# A nanobody against a DUF3168 protein: S29D to I56T, trial by trial

The target is a DUF3168 domain-containing protein from unclassified Maricaulis; the sequence shown may be one domain of it. The binder is a nanobody, numbered sequentially along its chain.

Target sequence: MSLPETHVREAITHMLEVSAEARSLFGSPLRLADAPGQRLAFPYLGWGRVQCRDRAAPDLDLIEVRQDLLVWDREDQIHQLTGQLRQILRRGTLPDLSPWVMMSLLPVFTDSFQTRRPQIRRGLIRFRALIASQEDIPT

Starting nanobody: EVQLQASGGGLVQAGGSLRLSCAASRSLSNFLRMGWYRQAPGKQRELVASISKFGIIDYPDSVKGRFAISRDNAENTVYLQMNSLKPEDTAVYYCNTQGFNGRQFWGQGTQVTVSS

Predicted complex (target, then binder):
Amino acid sequence: MSLPETHVREAITHMLEVSAEARSLFGSPLRLADAPGQRLAFPYLGWGRVQCRDRAAPDLDLIEVRQDLLVWDREDQIHQLTGQLRQILRRGTLPDLSPWVMMSLLPVFTDSFQTRRPQIRRGLIRFRALIASQEDIPT
Amino acid sequence: EVQLQASGGGLVQAGGSLRLSCAASRSLSNFLRMGWYRQAPGKQRELVASISKFGIIDYPDSVKGRFAISRDNAENTVYLQMNSLKPEDTAVYYCNTQGFNGRQFWGQGTQVTVSS
Repeated sequence: MSLPETHVREAITHMLEVSAEARSLFGSPLRLADAPGQRLAFPYLGWGRVQCRDRAAPDLDLIEVRQDLLVWDREDQIHQLTGQLRQILRRGTLPDLSPWVMMSLLPVFTDSFQTRRPQIRRGLIRFRALIASQEDIPT
Repeated sequence: EVQLQASGGGLVQAGGSLRLSCAASRSLSNFLRMGWYRQAPGKQRELVASISKFGIIDYPDSVKGRFAISRDNAENTVYLQMNSLKPEDTAVYYCNTQGFNGRQFWGQGTQVTVSS
């Protein structure tokens, strides 16, 4: 049984994998870091904070997932890069993630930071996803 | 936590073919991508072929048209068909997976030697 937050990551990753623009920016195969400090060529992606919350609704159990997507670059273009990434994901088509249904996946917050290393910038896009089990969806 | 068992290497004459196999200890649906890398003595490990869960396939120009990656989800196995082999393809070939969290797992290498 997979956790709902893994389906959010799968959905985001799918939208990036099928985007030629994302592959041009972040590589093919996509440069996706496992942990902070992993040595990958810039720019690269990683996962940040995740929060899950049960949301009861009439006749439907929803799970709200907030998932941060991180981007690192050595260039002084982190705001532009983060914005391009947001647009790619905003235009993307949600994949079929049976037995889960992703009711929505929206960017709700975007920011950028200077890291402890002054040459390295970090961008952040926070997504809010609403997920239901397909068993709970009226047909 | 993931074990990868690579096989199929060996000695082959130039122009010949080999098929490498990589069996995973977990369902292939758990991985974002699977692939093959190679490393010749004194060189860095380089990508040879990659296939994502979503069907995106990548090859470097050095093998494009000669190598084909495929997978069999029922057998949890990824294949690399290598045709028209050249002496410069001689290397240790490594199977690799990457999860959606970015974590990579590596199999043991299998030696491929192409004689002229």

Every structure and every verdict on binding here is computed, resting on how a structure prediction model rated the interface, and none is a laboratory measurement.

## Trial 1: S29D + G99F + F100Y

The starting nanobody is the first working design. Its Ser29, in CDR1, lies near the target's Glu10 with little contact, and Gly99, in CDR3, just reaches the target's Leu32. Phe100, also in CDR3, rests against the target's Glu10 and Thr13, while its backbone hydrogen-bonds to the target's Trp47.

The variant is far inferior by the score, so the working design stays as it is. The model no longer places the binder with confidence, leaving no new contacts to read. Asp29 would bring a negative charge near Glu10, also negative, which may be part of the cost.

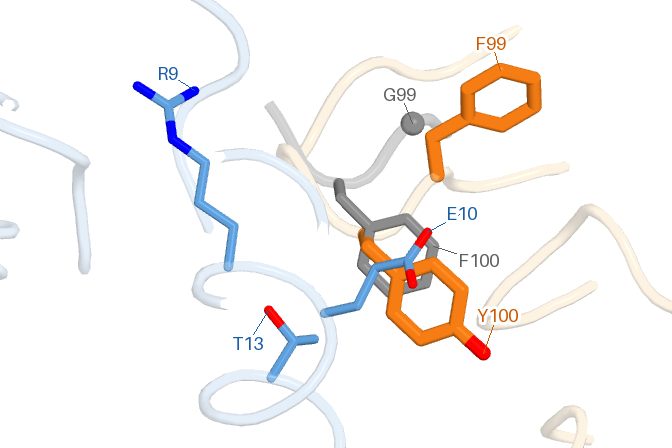
F100Y and G99F near the target's Arg9, Glu10 and Thr13, with the old side chains gray, the new ones orange and the target's residues blue. Each close-up shows one of several predicted models, with close polar atoms joined by dashes; some don't hold up in repeat predictions, and the text doesn't count them.

## Trial 2: S50K + K53H + F54S

All three changes fall in CDR2. Ser50 touches the target's Pro29 lightly. Lys53 forms a salt bridge with the target's Glu10, and Phe54 lies across the target's Thr13, His14 and Glu17.

This is a far poorer predicted binder, and none of the changes is kept. The model finds no dependable placement for it. Ser54 is small and polar where Phe54 offered a broad aromatic surface, a likely loss, though the trial does not separate it from the other two changes.

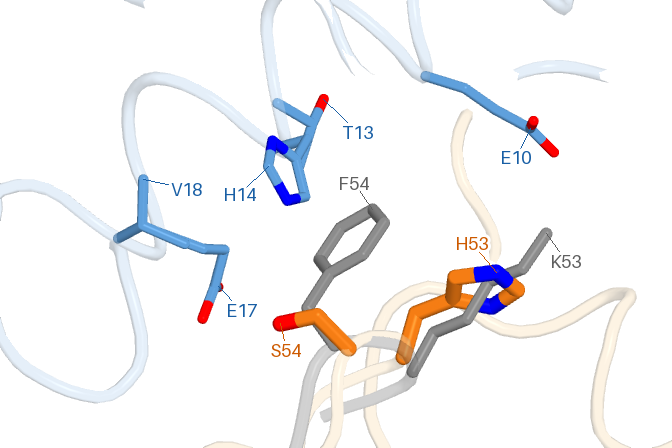
F54S and K53H, with the variant laid onto the earlier design's pose, near the target's Glu10, Thr13, His14 and Glu17.

## Trial 3: L32Y + F54I + N101H

Leu32, in CDR1, sits against the target's Thr13 and Glu17. Phe54 covers Thr13, His14 and Glu17 of the target. Asn101, in CDR3, makes only slight contact with the target's Arg9, Ala33, Asp34 and Trp47.

The variant is far superior by the score, and all three changes enter the working design. Tyr32 keeps Thr13 and Glu17, adds the target's Leu30, and hydrogen-bonds to that residue's backbone. Ile54 holds His14 and Glu17 but not Thr13, and His101 has light contact with Arg9 and Trp47. Elsewhere, the binder's Ser50 now rests on Pro29, Ser52 hydrogen-bonds to Glu17 and Gln104 meets Asp34, while Arg33 loses its salt bridge with Glu17 and Arg103 its firm contact with Asp34. Tyrosine's mix of aromatic ring and polar hydroxyl may help, but the gain belongs to the set.

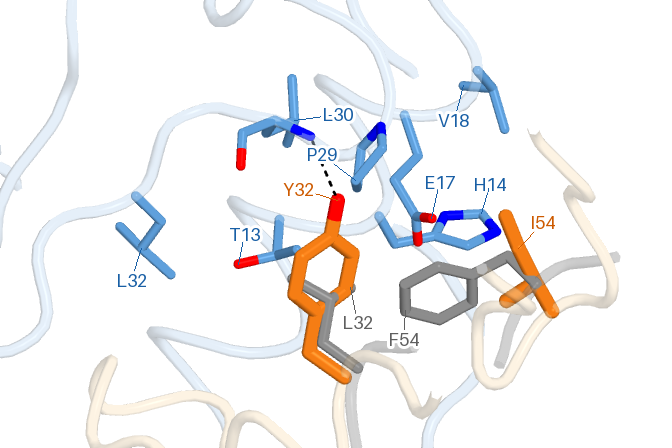
L32Y and F54I near the target's Thr13, His14, Glu17 and Leu30.

## Trial 4: D58N + F100L + G102S

Asp58, in CDR2, hydrogen-bonds to the target's Ser28 and lies against Ser28 and Pro29. Phe100 still rests on Glu10 and Thr13, its backbone bonded to Trp47. Gly102, in CDR3, grazes the target's Leu32, Ala33, Asp34 and Trp47.

By the score the variant is far inferior, and the working design is unchanged. No trustworthy pose emerges. Leu100 stays nonpolar but lacks the aromatic ring, which may matter here; the losses of the three changes cannot be told apart.

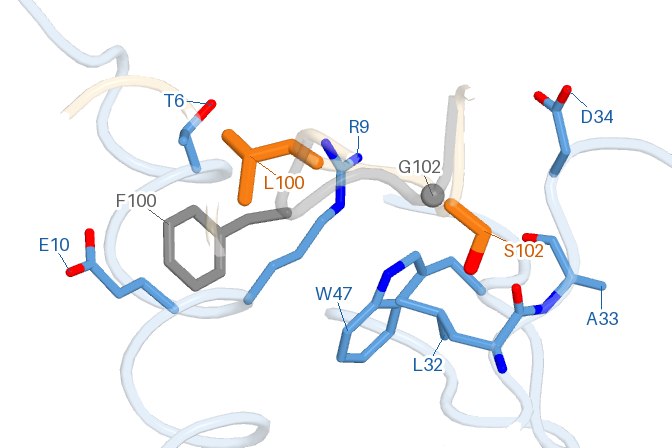
F100L and G102S, with the variant laid onto the earlier design's pose, near the target's Glu10, Leu32, Asp34 and Trp47.

## Trial 5: Y32M + G99N + H101G

Tyr32 sits on the target's Thr13, Glu17 and Leu30 and hydrogen-bonds to the backbone of Leu30. Gly99 has only a slight touch on Leu32, and His101 is similarly light on Arg9 and Trp47.

The variant is a better predicted binder, so Met32, Asn99 and Gly101 are carried forward. Met32 now lies against the target's Thr13 and Leu32, Asn99 has no lasting contact with the target, and Gly101 still just reaches Arg9 and Trp47. The binder's Ser52 loses its hydrogen bond to Glu17. With more contacts lost than gained, the contacts do not explain the improvement.

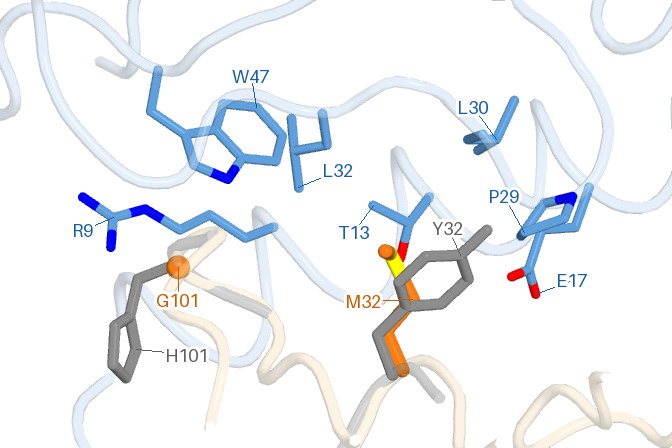
Y32M and H101G near the target's Arg9, Thr13, Leu30 and Leu32.

## Trial 6: R33L + G101R + R103M

Arg33, in CDR1, rests on the target's Pro29. Gly101 is in light contact with Arg9 and Trp47, and Arg103, in CDR3, with Asp34.

The result is a far poorer predicted binder, and the changes are dropped. The model cannot settle the complex. Charge offers a plausible reason: Arg101 would approach the target's Arg9, like against like, while Met103 removes a positive charge near Asp34.

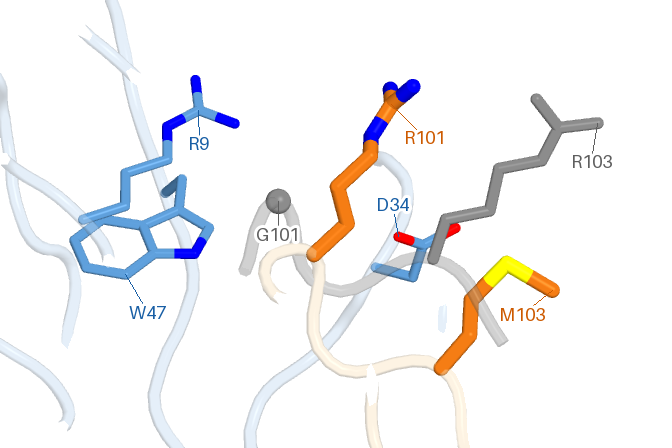
G101R and R103M near the target's Arg9, Asp34 and Trp47.

## Trial 7: M32Y + G101H + G102A

Met32 lies against the target's Thr13 and Leu32. Gly101 has slight contact with Arg9 and Trp47, and Gly102 with Leu32, Ala33, Asp34 and Trp47. Two of these changes restore earlier residues, but now beside Asn99.

The variant is superior by the score, and the working design takes all three changes. Tyr32 regains Thr13, Glu17 and Leu30, with its hydrogen bond to the backbone of Leu30. His101 now lies against the target's Thr6 and Arg9 and hydrogen-bonds to both, while Ala102 rests on Leu32. Ser52 recovers its bond to Glu17; Phe100 gives up a contact with Arg9. The polar ring of His101 probably suits these two polar target residues, though its share of the gain is not isolated.

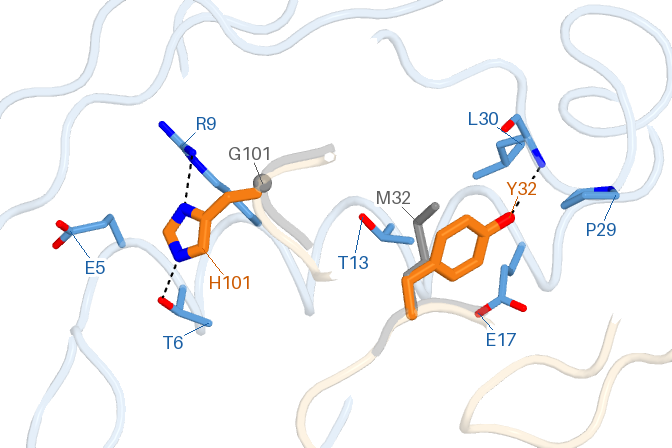
M32Y and G101H near the target's Thr6, Arg9, Thr13, Glu17 and Leu30.

## Trial 8: I54F + H101S + A102G

Ile54 touches the target's His14 and Glu17. His101 lies on Thr6 and Arg9, hydrogen-bonded to both, and Ala102 rests on Leu32.

The variant is inferior by the score, though still confidently placed, and the working design stands. Phe54 spreads over Glu10, Thr13, His14 and Glu17; Ser101 bonds only to Arg9; Gly102 has faint contact with Leu32, Ala33 and Asp34. The binder's Tyr32 gains a hydrogen bond to Glu17 and Arg103 a contact with Asp34, but Leu47 leaves Pro29 and Gln104 leaves Asp34. Serine is smaller than histidine, which may explain the lost reach to Thr6.

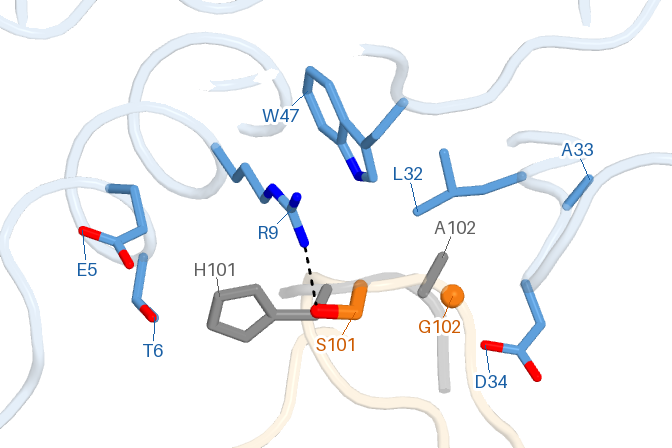
H101S and A102G near the target's Thr6, Arg9, Leu32 and Asp34.

## Trial 9: I54F + F100N + A102R

Ile54 again covers His14 and Glu17 of the target. Phe100 sits on Glu10 and Thr13, with its backbone bonded to Trp47, and Ala102 meets Leu32.

This variant is a far poorer predicted binder and is set aside, its placement unresolved. Phe54 kept a confident pose in the previous trial, so suspicion shifts to the other two changes. Asn100 trades a large aromatic side chain for a small polar one, a likely contributor.

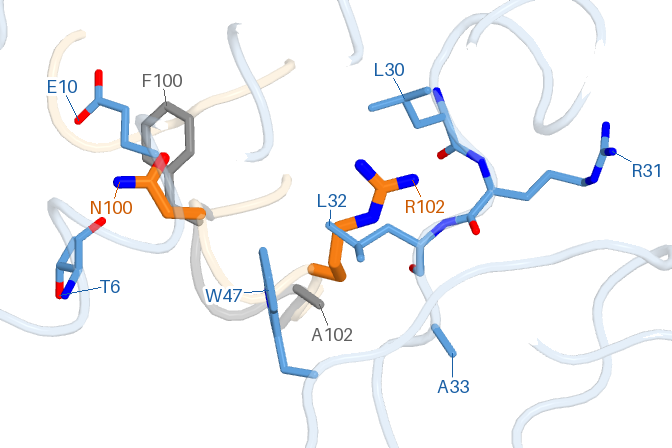
A102R and F100N, with the variant laid onto the earlier design's pose, near the target's Glu10, Leu32, Ala33 and Trp47.

## Trial 10: R33I + S50T + I54L

Arg33 and Ser50 both rest on the target's Pro29, and Ile54 lies on His14 and Glu17.

The variant is far inferior by the score, and the working design does not change. Again the model commits to no pose. Thr50 and Leu54 are close relatives of the residues they replace, and the contacts do not explain so large a drop.

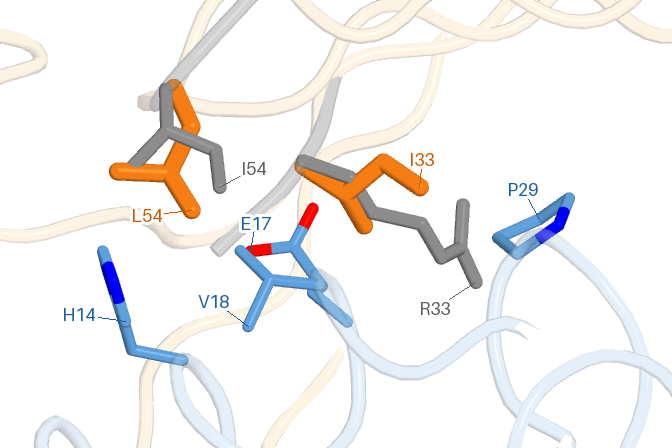
I54L and R33I, with the variant laid onto the earlier design's pose, near the target's His14, Glu17 and Pro29.

## Trial 11: S50R + D58K + F100P

Ser50 rests on Pro29 of the target. Asp58 hydrogen-bonds to Ser28 and touches Ser28 and Pro29. Phe100 meets Glu10 and Thr13, and its backbone bonds to Trp47.

A far poorer predicted binder results, with no reliable interface, and nothing is kept. Pro100 removes the aromatic ring and stiffens the backbone at a point where that backbone bonds to the target, a probable handicap among three simultaneous changes.

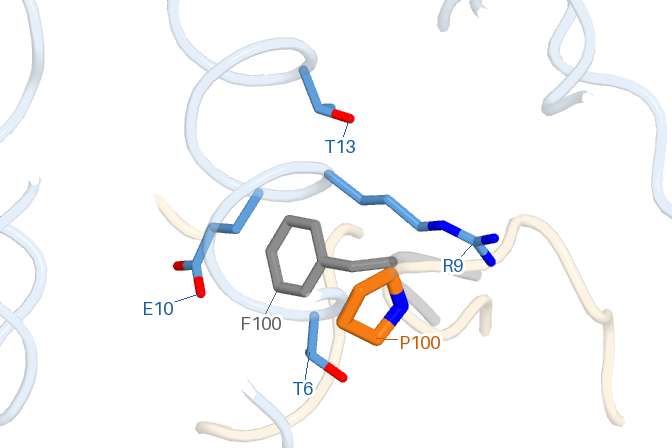
F100P, with the variant laid onto the earlier design's pose, near the target's Thr6, Arg9, Glu10 and Thr13.

## Trial 12: Y32R + F100W + A102G

Tyr32 contacts the target's Thr13, Glu17 and Leu30 and bonds to the backbone of Leu30. Phe100 holds Glu10 and Thr13, plus Trp47 through its backbone. Ala102 rests on Leu32.

By the score this variant is far inferior, and the working design remains. Its pose is too uncertain to interpret. Trp100 is aromatic but larger than Phe100, so a shortage of room is one possible reason.

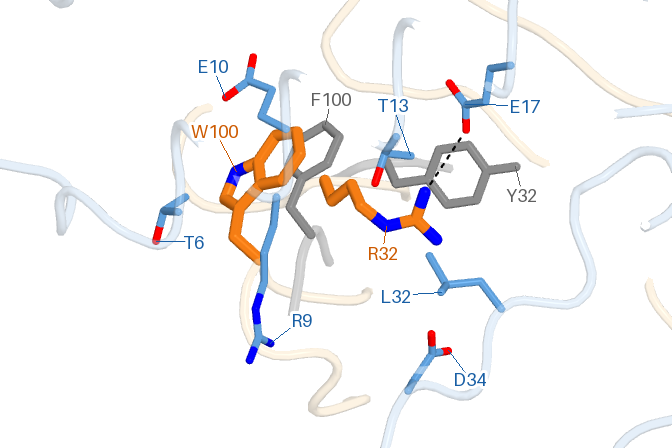
F100W and Y32R near the target's Arg9, Glu10, Thr13 and Glu17.

## Trial 13: R33T + I56V + F100W

Arg33 lies on the target's Pro29, and Ile56, in CDR2, on Glu17. Phe100 has the same contacts with Glu10, Thr13 and Trp47 as before.

The variant is a far poorer predicted binder, without a settled pose, and the changes are discarded. Trp100 has now failed by prediction in two different sets, which fits limited room for a larger ring but does not prove it.

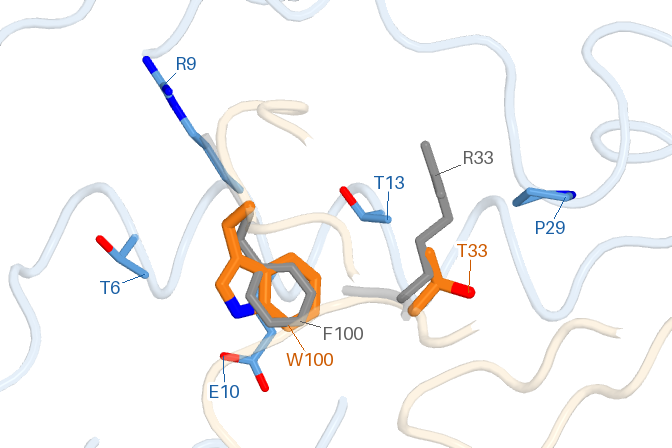
F100W and R33T near the target's Glu10, Thr13 and Pro29.

## Trial 14: Y32W + S50T + K53R

Tyr32 sits on Thr13, Glu17 and Leu30, bonded to the backbone of Leu30. Ser50 rests on Pro29, and Lys53 forms its salt bridge with Glu10. All these partners are the target's.

The variant is far inferior by the score, and the working design is retained. The model is unsure where the binder sits. Arg53 keeps the positive charge, so lost charge is not the explanation; the greater bulk of Trp32 may be.

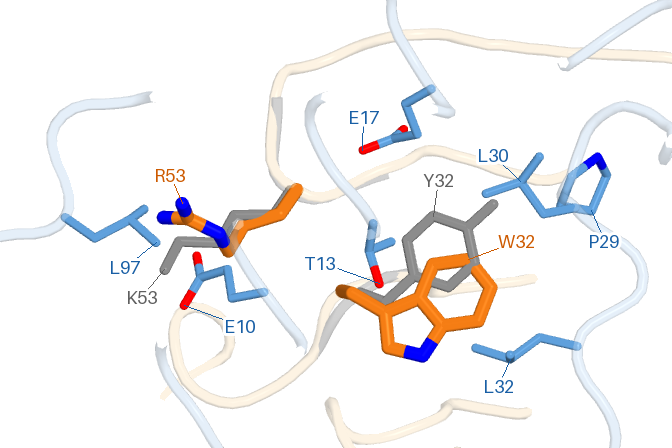
Y32W and K53R, with the variant laid onto the earlier design's pose, near the target's Glu10, Thr13, Glu17 and Leu30.

## Trial 15: Y32W + R33G + A102L

Tyr32 has the contacts just described, Arg33 lies on the target's Pro29, and Ala102 on its Leu32.

This too is a far poorer predicted binder, and the working design keeps its residues. No firm pose is found. Leu102 is nonpolar, as Leu32 is, so its size is a likelier problem than its polarity, though any of the three changes could be responsible.

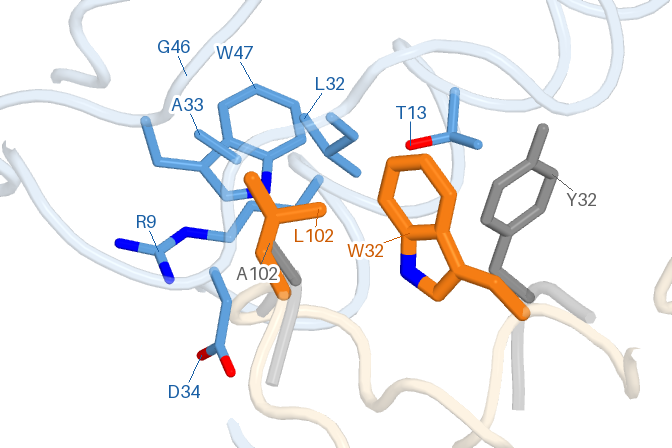
Y32W and A102L, with the variant laid onto the earlier design's pose, near the target's Thr13, Leu32, Ala33 and Trp47.

## Trial 16: S50H + I54V + I56T

Ser50 rests on the target's Pro29, Ile54 on His14 and Glu17, and Ile56 on Glu17.

The variant is far inferior by the score and is not adopted; its predicted placement is not credible. Val54 and Thr56 are both smaller than isoleucine, so a loss of nonpolar surface in CDR2 may contribute.

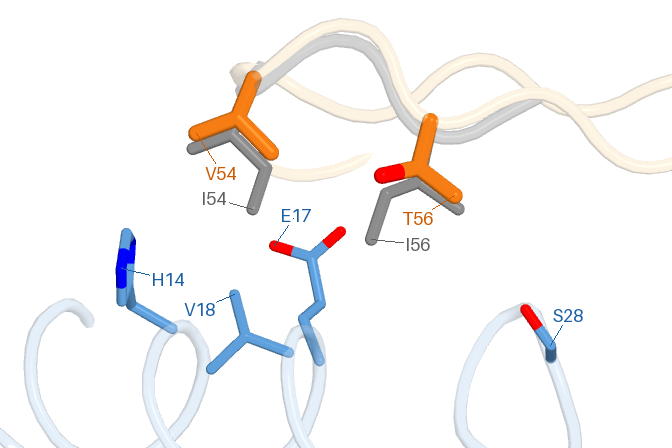
I54V and I56T, with the variant laid onto the earlier design's pose, near the target's His14, Glu17 and Ser28.

## The final design: L32Y + F54I + G99N + N101H + G102A

The best design is the one reached in Trial 7. It differs from the start by these five changes and is a far better predicted binder.

Final nanobody: EVQLQASGGGLVQAGGSLRLSCAASRSLSNFYRMGWYRQAPGKQRELVASISKIGIIDYPDSVKGRFAISRDNAENTVYLQMNSLKPEDTAVYYCNTQNFHARQFWGQGTQVTVSS

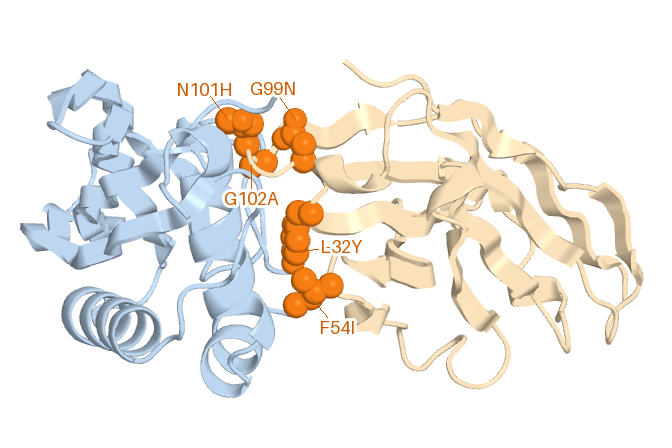
The whole final complex, with the target pale blue, the binder pale orange and the side chains that differ from the start shown as orange spheres.

## What this target wants from a binder

The predictions favor an aromatic residue with a polar group at position 32: Tyr32 reaches the target's Thr13, Glu17 and Leu30. Met32 was also accepted in one set, whereas sets with Arg32 or Trp32 fared far worse.

Position 100 is best left as phenylalanine, against Glu10 and Thr13. Tyrosine, leucine, asparagine, proline and tryptophan all came with large predicted losses, though never alone.

In CDR2, the predictions favor Lys53 for its salt bridge with Glu10, Asp58 for its hydrogen bond to Ser28, a small Ser50 beside Pro29, and isoleucine at 54 and 56 near Glu17. Phe54 remains possible, but its later set scored lower.

In CDR3, His101 suits Thr6 and Arg9, and a small Ala102 suits Leu32. Arg103 forms a salt bridge with Asp34 in the final model, so a positive charge makes sense there, as it does not at 101, close to Arg9. Asn99 came along with an improvement but touches nothing steadily, so its value is unclear. Arg33, beside Pro29, is also best kept, since every set that replaced it fell far behind.

What to avoid, then, is extra bulk at 100 or 102, charge facing like charge, and trimming the nonpolar side chains of CDR2. Because changes were always made in threes, these are leanings for each position, and single changes would be needed to test them.